The target is a DUF5071 domain-containing protein from Leotiomycetes.

Target sequence: MMSSQDRTLSPSQRTLLPKSKMDTEAVEHITHLDACTLEPLIPDLLGWIQDANWPIARPIVELLRKHTSIVVEPVRKILRDEAGEKDDGEWKHNCLTSLVAEMDREYKMLLRKELVRMAKLPTKEEKEWETADTAKEILEELGPFFANNPGILRSM

Starting minibinder: MSTKEEFREAIALLDRGIENPKISREQKIAARRSRKYYLEWLADGSDDDASEEEKEYSEATLAFLRSQ

Co-folded model of the target and the binder:
């Protein structure tokens, strides 16, 4: 379930993590942590959005949206199948729609290689979970490497 | 009709939705999530693993597909 085998957390860090899909108390506590304390927990927290219907998935998404700068790399690892579960299409779909699509342009650009691969060479799971189409939509929002504002592009 | 029979019928409806090219991408995703919920329920029974949110999401998805 969790990607914890990619990282070693101390016992005190592990006590901060949710203990079940229903552990809303842990998520409320985590929401108040500073970024330095939060950052090493993020790979494990992303594991809880593997199923968007788990009760703690939405609160975790809301928390992670506030910390984009330290969320991008853990998300990249998921999109590259480097975060434990190989080719989890639902997990990738949830990461794209709930996190990547809501990131500012500069952060989306950091994931451009992964988005292009998913759009051009989707896996079977990525097709079944509509992940390729979502990646295409995000890439269309980014456009070519011109000005960083679509309205400015139209005015040119 | 028993709960298990209702859930098997729900899965059949969800499968038709997943295969229907006219149903939106978002609705196909909802159908796949709901299908997973009912399959897990049939495998494990009505244990304490399911949340009210998971149930309500799946029932709303079925209601939408029935309206099509």
């Amino acid at each position: 379930m969790m990607s914890s085998q990619d990282r070693t957390l101390s016992p005190s860090q592990r006590t901060l993590l949710p203990k079940s899909k229903m552990d809303t108390e842990a998520v409320e506590h985590i929401t108040h942590l500073d970024a330095c304390t939060l950052e090493p927990l993020i790979p494990d927290l992303l594991g809880w959005i593997q199923d968007a219907n788990w009760p703690i998935a939405r609160p975790i998404v809301e928390l992670l949206r506030k910390h984009t700068s330290i969320v991008v790399e853990p998300v990249r690892k998921i999109l590259r199948d480097e975060a434990g579960e190989k080719d989890d299409g639902e997990w990738k779909h949830n990461c794209l729609t709930s996190l990547v699509a809501e990131m500012d342009r500069e952060y989306k650009m950091l994931l451009r290689k992964e988005l292009v691969r998913m759009a051009k060479l989707p896996t079977k799971e990525e097709k079944e979970w509509e992940t390729a189409d979502t990646a295409k939509e995000i890439l269309e929002e980014l456009g070519p490497f011109f000005a960083n504002n679509p309205g400015i592009l139209r005015s040119m | 009709m028993s709960t298990k029979e209702e859930f098997r019928e729900a899965i059949a409806l969800l499968d038709r939705g997943i295969e229907n090219p006219k149903i939106s991408r978002e609705q196909k995703i909802a159908a796949r999530r709901s299908r997973k919920y009912y399959l897990e329920w049939l495998a494990d029974g009505s244990d304490d693993d399911a949340s009210e949110e998971e149930k309500e999401y799946s029932e709303a998805t079925l209601a939408f597909l029935r309206s099509q």

All structures and binding effects here were computed, not measured.

## Mutant 1

Given E26D, K28R and Y57H, the model expected greatly improved binding. The starting design had no reliable placement on the target, whereas this one settled into place. In the binder's second helix, Arg28 formed a salt bridge with the target's Glu130, while Asp26 made no lasting contact. In the third helix, His57 lay against the target's Asn53 and hydrogen-bonded to it. The new contacts plausibly anchored both helices, though no single replacement could be credited. This mutant became the parent, the best design so far and the basis for further changes.

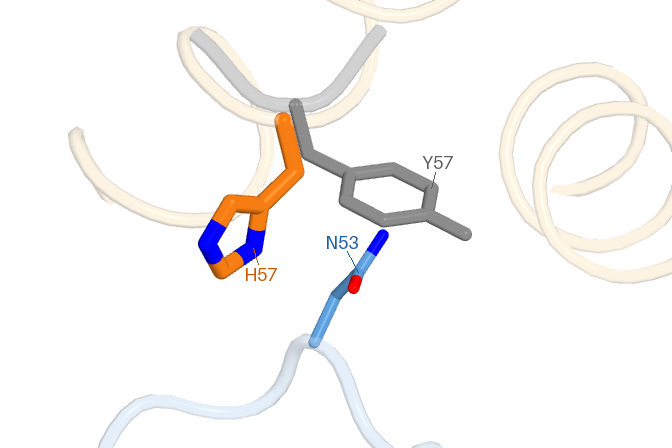
Y57H beside the target's Asn53, with the old side chain gray, the new one orange and target residues blue. In every panel, a dashed line is a polar contact in that particular model; the text follows the consensus of the predictions, so the two can differ.

## Mutant 2

With E40K and S58G applied, binding was presumably enhanced. Neither position, in the second and third helices respectively, touched the target consistently before or after, so local contacts did not explain the gain. Elsewhere, the binder's Tyr37 gained hydrogen bonds to the target's Asp51 and Asn53. The binder's Arg33 and Glu54 stopped resting against that asparagine, and Glu54 also left the target's Trp54. Both replacements were carried forward.

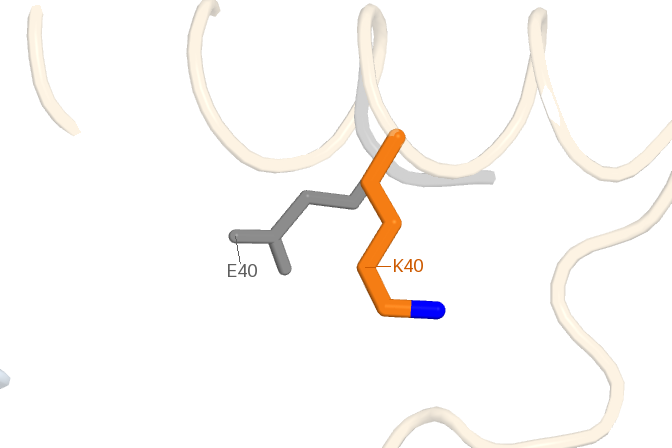
E40K, with no target residue near enough to be drawn.

## Mutant 3

Against the parent, R33E with E54I likely lost heavily on binding, and the model could no longer place the binder reliably. Arg33, in the second helix, had made a salt bridge with the target's Glu90, hydrogen-bonded to Asn94 and leaned on Trp129. Glu54, in the third, had paired with the target's Lys21, despite sitting near the like-charged Asp51. Glutamate at 33 would face another acid, and isoleucine cannot form a salt bridge, so either could have hurt.

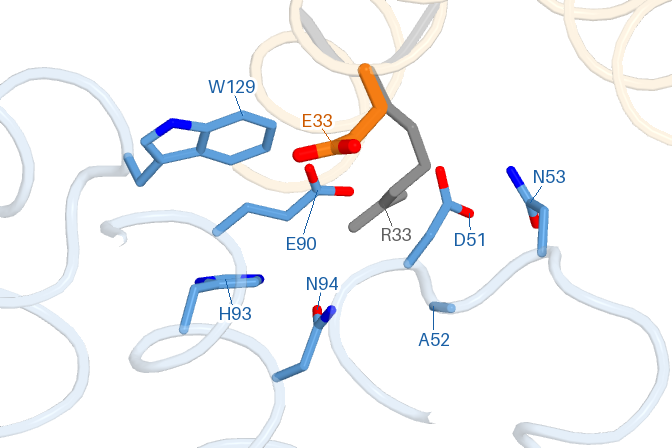
R33E overlaid on the parent's pose, near the target's Glu90, Asn94 and Trp129.

## Mutant 4

The R28A, E54V variant was predicted to be a much weaker binder than the parent, with no dependable binding position. Small nonpolar side chains replaced the charges that had paired with the target's Glu130 and Lys21. Giving up salt bridges on both helices at once probably left too little to orient the binder.

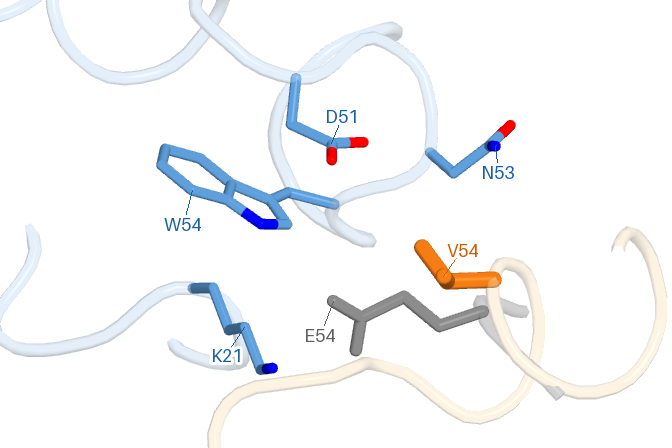
E54V overlaid on the parent's pose, near the target's Lys21, Asp51, Asn53 and Trp54.

## Mutant 5

Introducing Y37K and D49N gave far looser predicted binding. In the second helix, Lys37 formed a salt bridge with the target's Asp51, but gave up the tyrosine's packing there and its hydrogen bonds to Asp51 and Asn53. The binder's Lys36 also lost its own bridge to Asp51, so the new pair may merely have displaced an old one. In the binder's loop, Asp49 had only grazed the target's Lys21, while Asn49 made a backbone hydrogen bond to it, evidently without making up the difference.

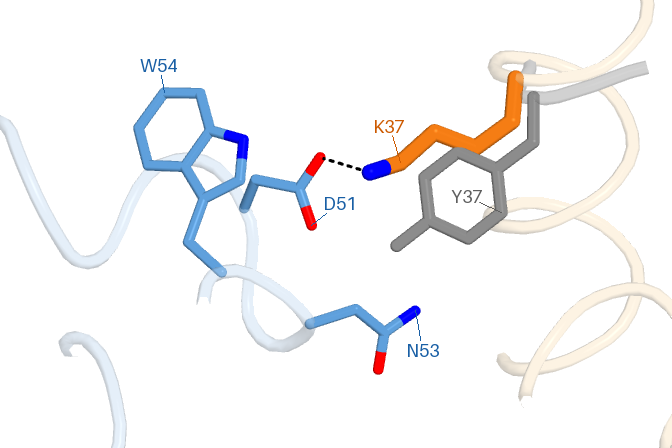
Y37K beside the target's Asp51, Asn53 and Trp54.

## Mutant 6

Given R28K and E54D, the model expected sharply diminished binding and found no convincing arrangement for the complex. Both replacements kept their charge, but lysine lacks arginine's broad hydrogen-bonding head, and aspartate is a carbon shorter than glutamate. The bridges to the target's Glu130 and Lys21 may have depended on reach and geometry, although the pair did not reveal which mattered.

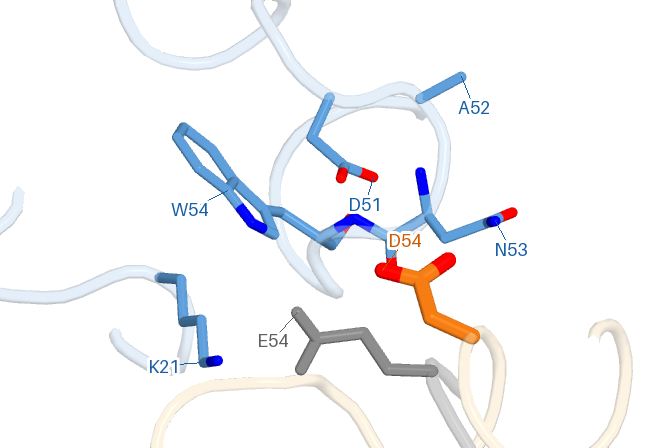
E54D overlaid on the parent's pose, near the target's Lys21, Asp51 and Asn53.

## Mutant 7

With R33I and E54Y applied, binding was presumably much reduced, and the binder's placement became uncertain. Isoleucine could not reproduce Arg33's polar contacts with the target's Glu90 and Asn94, nor tyrosine the charge pairing of Glu54 with the target's Lys21. Hydrophobic bulk seemed a poor trade on this polar surface.

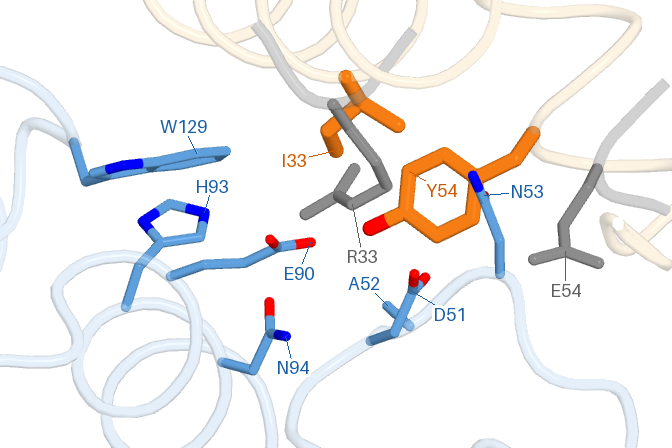
R33I and E54Y, with target residues including Asp51, Asn53, Glu90, Asn94 and Trp129.

## Mutant 8

Against the parent, R25H with S51Y likely lost by a wide margin, leaving no trustworthy pose. Arg25, early in the second helix, had lain along the target's Glu130 and Asp133 and formed a salt bridge with Glu137. Histidine, shorter and mostly neutral, would suit that acidic patch less well. The binder's loop residue Ser51 had nestled against the target's Met22 and Pro55, where tyrosine may have been too large.

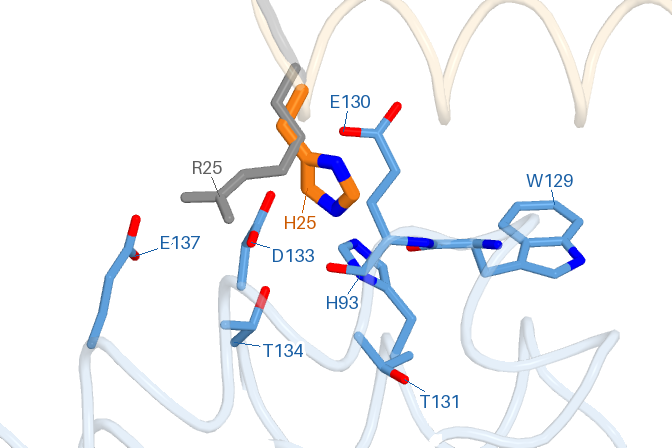
R25H overlaid on the parent's pose, near the target's Glu130, Asp133 and Glu137.

## Mutant 9

The Y37F, E53R variant was modelled as a weaker binder than the parent. Without the hydroxyl, Phe37 lost the hydrogen bonds to the target's Asp51 and Asn53, and the ring no longer stayed in contact either. In the third helix, Glu53 had touched the target's Pro55; Arg53 instead met the target's Asn53 and brought positive charge near its Arg58. Lost bonding, added repulsion or both could account for the decline.

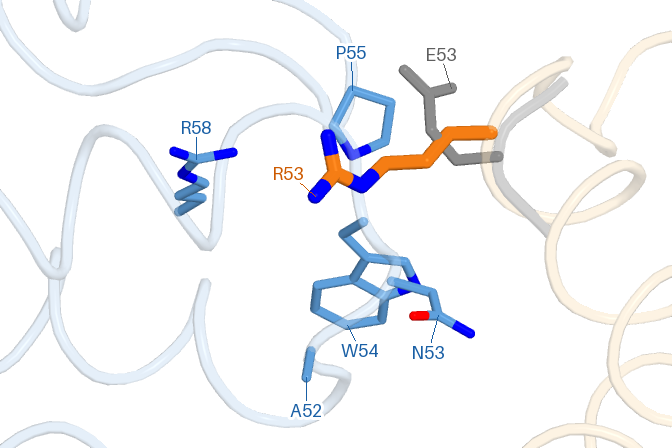
E53R near the target's Asn53, Pro55 and Arg58.

## Mutant 10

Introducing E53P and H57E gave tighter predicted binding. The binder's Pro53 rested against the target's Asn53, where the glutamate had touched Pro55, and Glu57 kept the histidine's hydrogen bond and packing with that same asparagine. The binder's Ser51 gained a hydrogen bond to the asparagine's backbone, while Arg33 lost its bridge to the target's Glu90. Proline often suits the start of a helix and may have steadied this stretch. This mutant became the new parent.

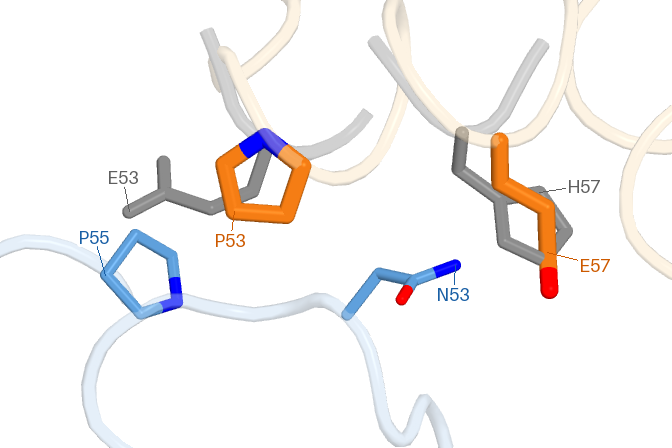
H57E and E53P beside the target's Asn53 and Pro55.

## Mutant 11

Given R28E and E54Q, the model expected greatly diminished binding and could not settle on a pose. Glu28 would put a negative charge opposite the target's Glu130, arginine's former partner. Gln54 kept roughly the glutamate's shape but lacked the charge that had paired with the target's Lys21. Any relief from repulsion by the target's Asp51 was apparently outweighed.

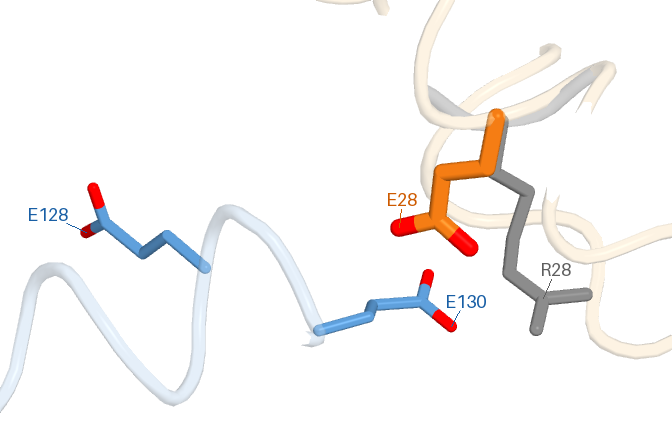
R28E overlaid on the parent's pose, near the target's Glu128 and Glu130.

## Mutant 12

With R32K, Y37E and E54Q applied, binding was presumably much reduced. In the second helix, Lys32 kept arginine's hydrogen bond to the backbone of the target's Glu128 and its contact with Trp129, but stopped packing against Glu128 and moved its salt bridge from there to Glu130. Glu37 traded the tyrosine's hydrogen bonds for a like charge near the target's Asp51. Gln54 hydrogen-bonded to that aspartate but lost the bridge to Lys21. Worse charge matching was a plausible cause.

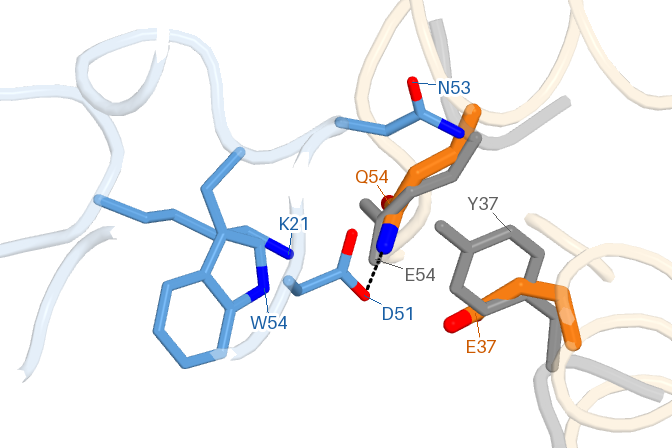
E54Q and Y37E near the target's Lys21, Asp51, Asn53 and Trp54.

## Mutant 13

Against the parent, P53S, E54R and E57D together likely lost badly on binding. The binder's Ser53 and Asp57 both fell out of contact with the target's Asn53, the aspartate perhaps being too short. Arg54 still touched it but could not pair with the target's Lys21. The binder's Tyr37 also let go of the target's Asp51, and Arg32 lost its bridge to Glu128, suggesting that the disturbance spread beyond the third helix.

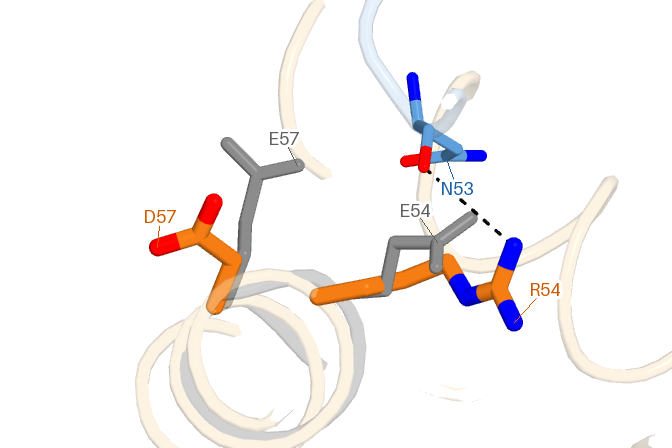
E54R and E57D near the target's Asn53, with the parent overlaid on the mutant's pose.

## Mutant 14

The Y37H, S51G, E57T variant was predicted to be a weaker binder than the parent. His37 kept a hydrogen bond to the target's Asp51 but not to Asn53. Gly51 gave up the serine's contacts with the target's Met22, Pro55 and Asn53 backbone, and Thr57 touched that asparagine without hydrogen-bonding to it. The binder's Arg25 and Arg33 found new contacts, but these apparently did not offset the thinner network around the target's Asn53.

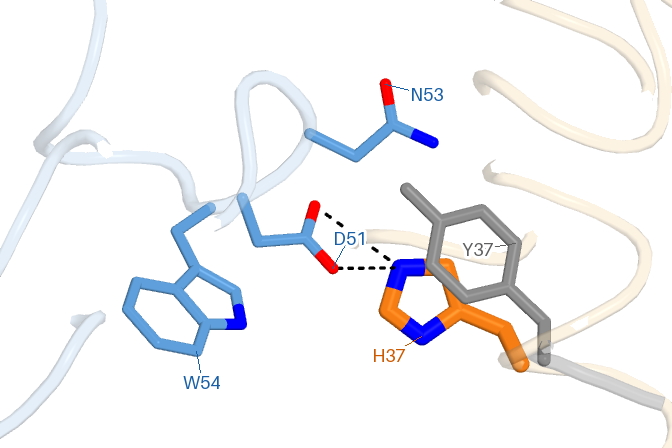
Y37H beside the target's Asp51, Asn53 and Trp54.

## Mutant 15

Introducing D44E and E57H left predicted binding about steady. Position 44, in the second helix, stayed clear of the target with either acid. His57 hydrogen-bonded to and lay against the target's Asn53 just as glutamate had, suggesting that this contact mattered more than charge. The binder's Arg33 regained the target's Glu90 and Asn94, while Arg32 lost its bridge to Glu128. The parent was retained.

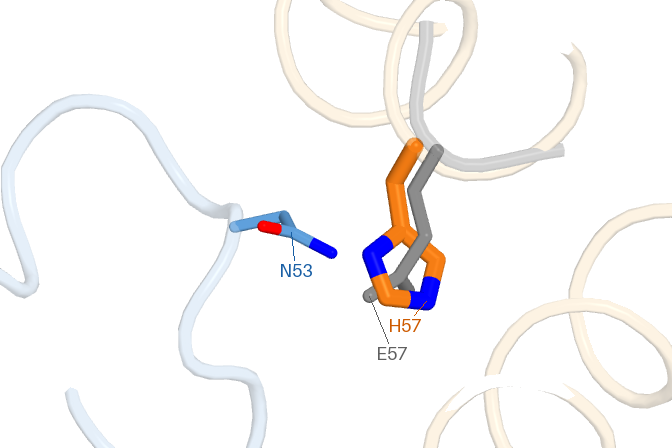
E57H beside the target's Asn53.

## Mutant 16

Given R25Q and R28K, the model expected severely diminished binding. Gln25 touched and hydrogen-bonded to the target's Glu130, but lost arginine's contact with Asp133 and its bridge to Glu137. Lys28 did not maintain the bridge to Glu130. The acidic patch was thus left without a salt bridge from either position, a likely reason for the drop.

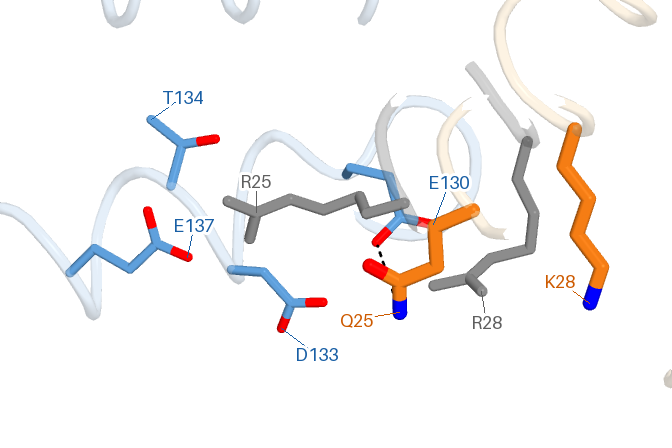
R25Q and R28K facing the target's Glu130, Asp133, Thr134 and Glu137.

## Mutant 17

With R25L and R32K applied, binding was presumably far weaker, and no credible pose emerged. Leucine offered no charge to the target's Glu130, Asp133 and Glu137. Lysine kept the charge at 32, but may have fitted Glu128 and Trp129 less well than arginine's flat head. Their separate effects could not be told apart.

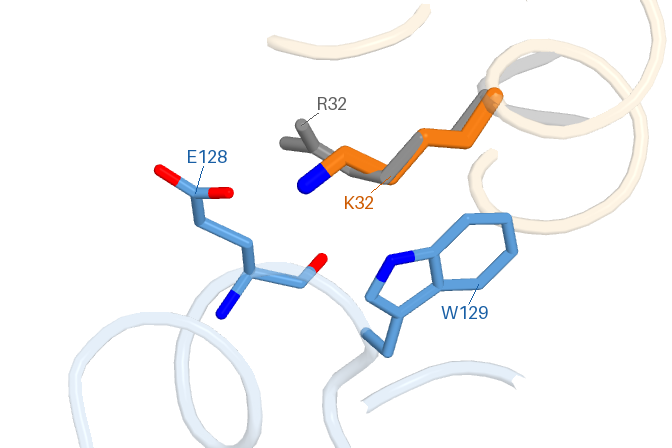
R32K overlaid on the parent's pose, beside the target's Glu128 and Trp129.

## Mutant 18

Against the parent, R28K with I29L likely tied on binding. Lys28 only brushed the target's Glu130, but the binder's Arg25 picked up a salt bridge to it. In the same helix, Leu29 kept isoleucine's contact with the target's Trp129 and exchanged His93 for Glu130. Arg28 was therefore dispensable here, perhaps because Arg25 covered for it, although Arg25 had also been present when R28K fared poorly alongside E54D. The parent stayed.

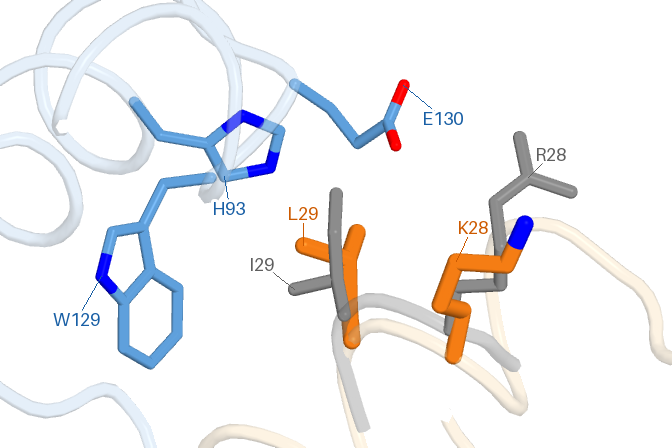
I29L and R28K near the target's His93, Trp129 and Glu130.

## The resulting design

Mutant 10 was the best overall, with a confidently modelled interface and far better predicted binding than the start. It carried E26D, K28R, E40K, E53P, Y57E and S58G.

Final sequence: MSTKEEFREAIALLDRGIENPKISRDQRIAARRSRKYYLKWLADGSDDDASEPEKEEGEATLAFLRSQ

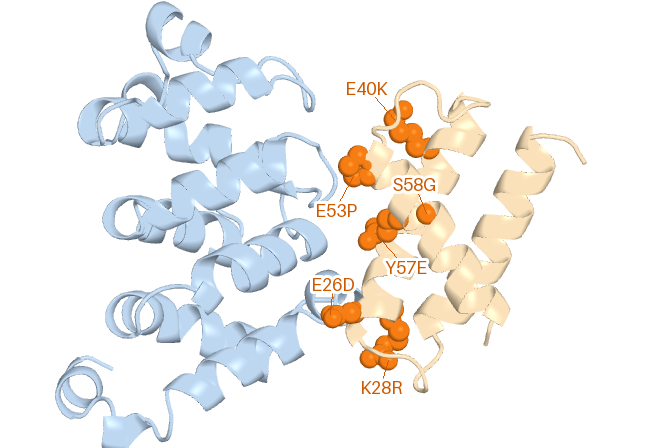
The final complex, with the target pale blue, the binder pale orange and side chains that differ from the start as orange spheres.

## What this target wants

The predictions favored a positively charged second helix facing the target's acids: Arg25 at Glu137, Arg28 at Glu130, Arg32 at Glu128, and Lys36 at Asp51 and Glu90. The binder's Arg32 and Arg33 also lay against the target's Trp129, as did an aliphatic side chain at 29, either isoleucine or leucine.

Around the target's Asn53, they favored precise hydrogen bonding from the binder's Tyr37, a small Ser51 and glutamate or histidine at 57, with Pro53 alongside. Glutamate was preferred at binder position 54, opposite the target's Lys21, and every mutant that replaced it was predicted to bind far worse.

The predictions argued against removing charge from the binder's arginines, replacing Tyr37, putting bulk at 51, or placing like charges near the target's Asp51, Glu130 or Arg58 without a compensating partner. Even charge-preserving swaps were risky. Since replacements always came in groups, these preferences remain inferences from combinations.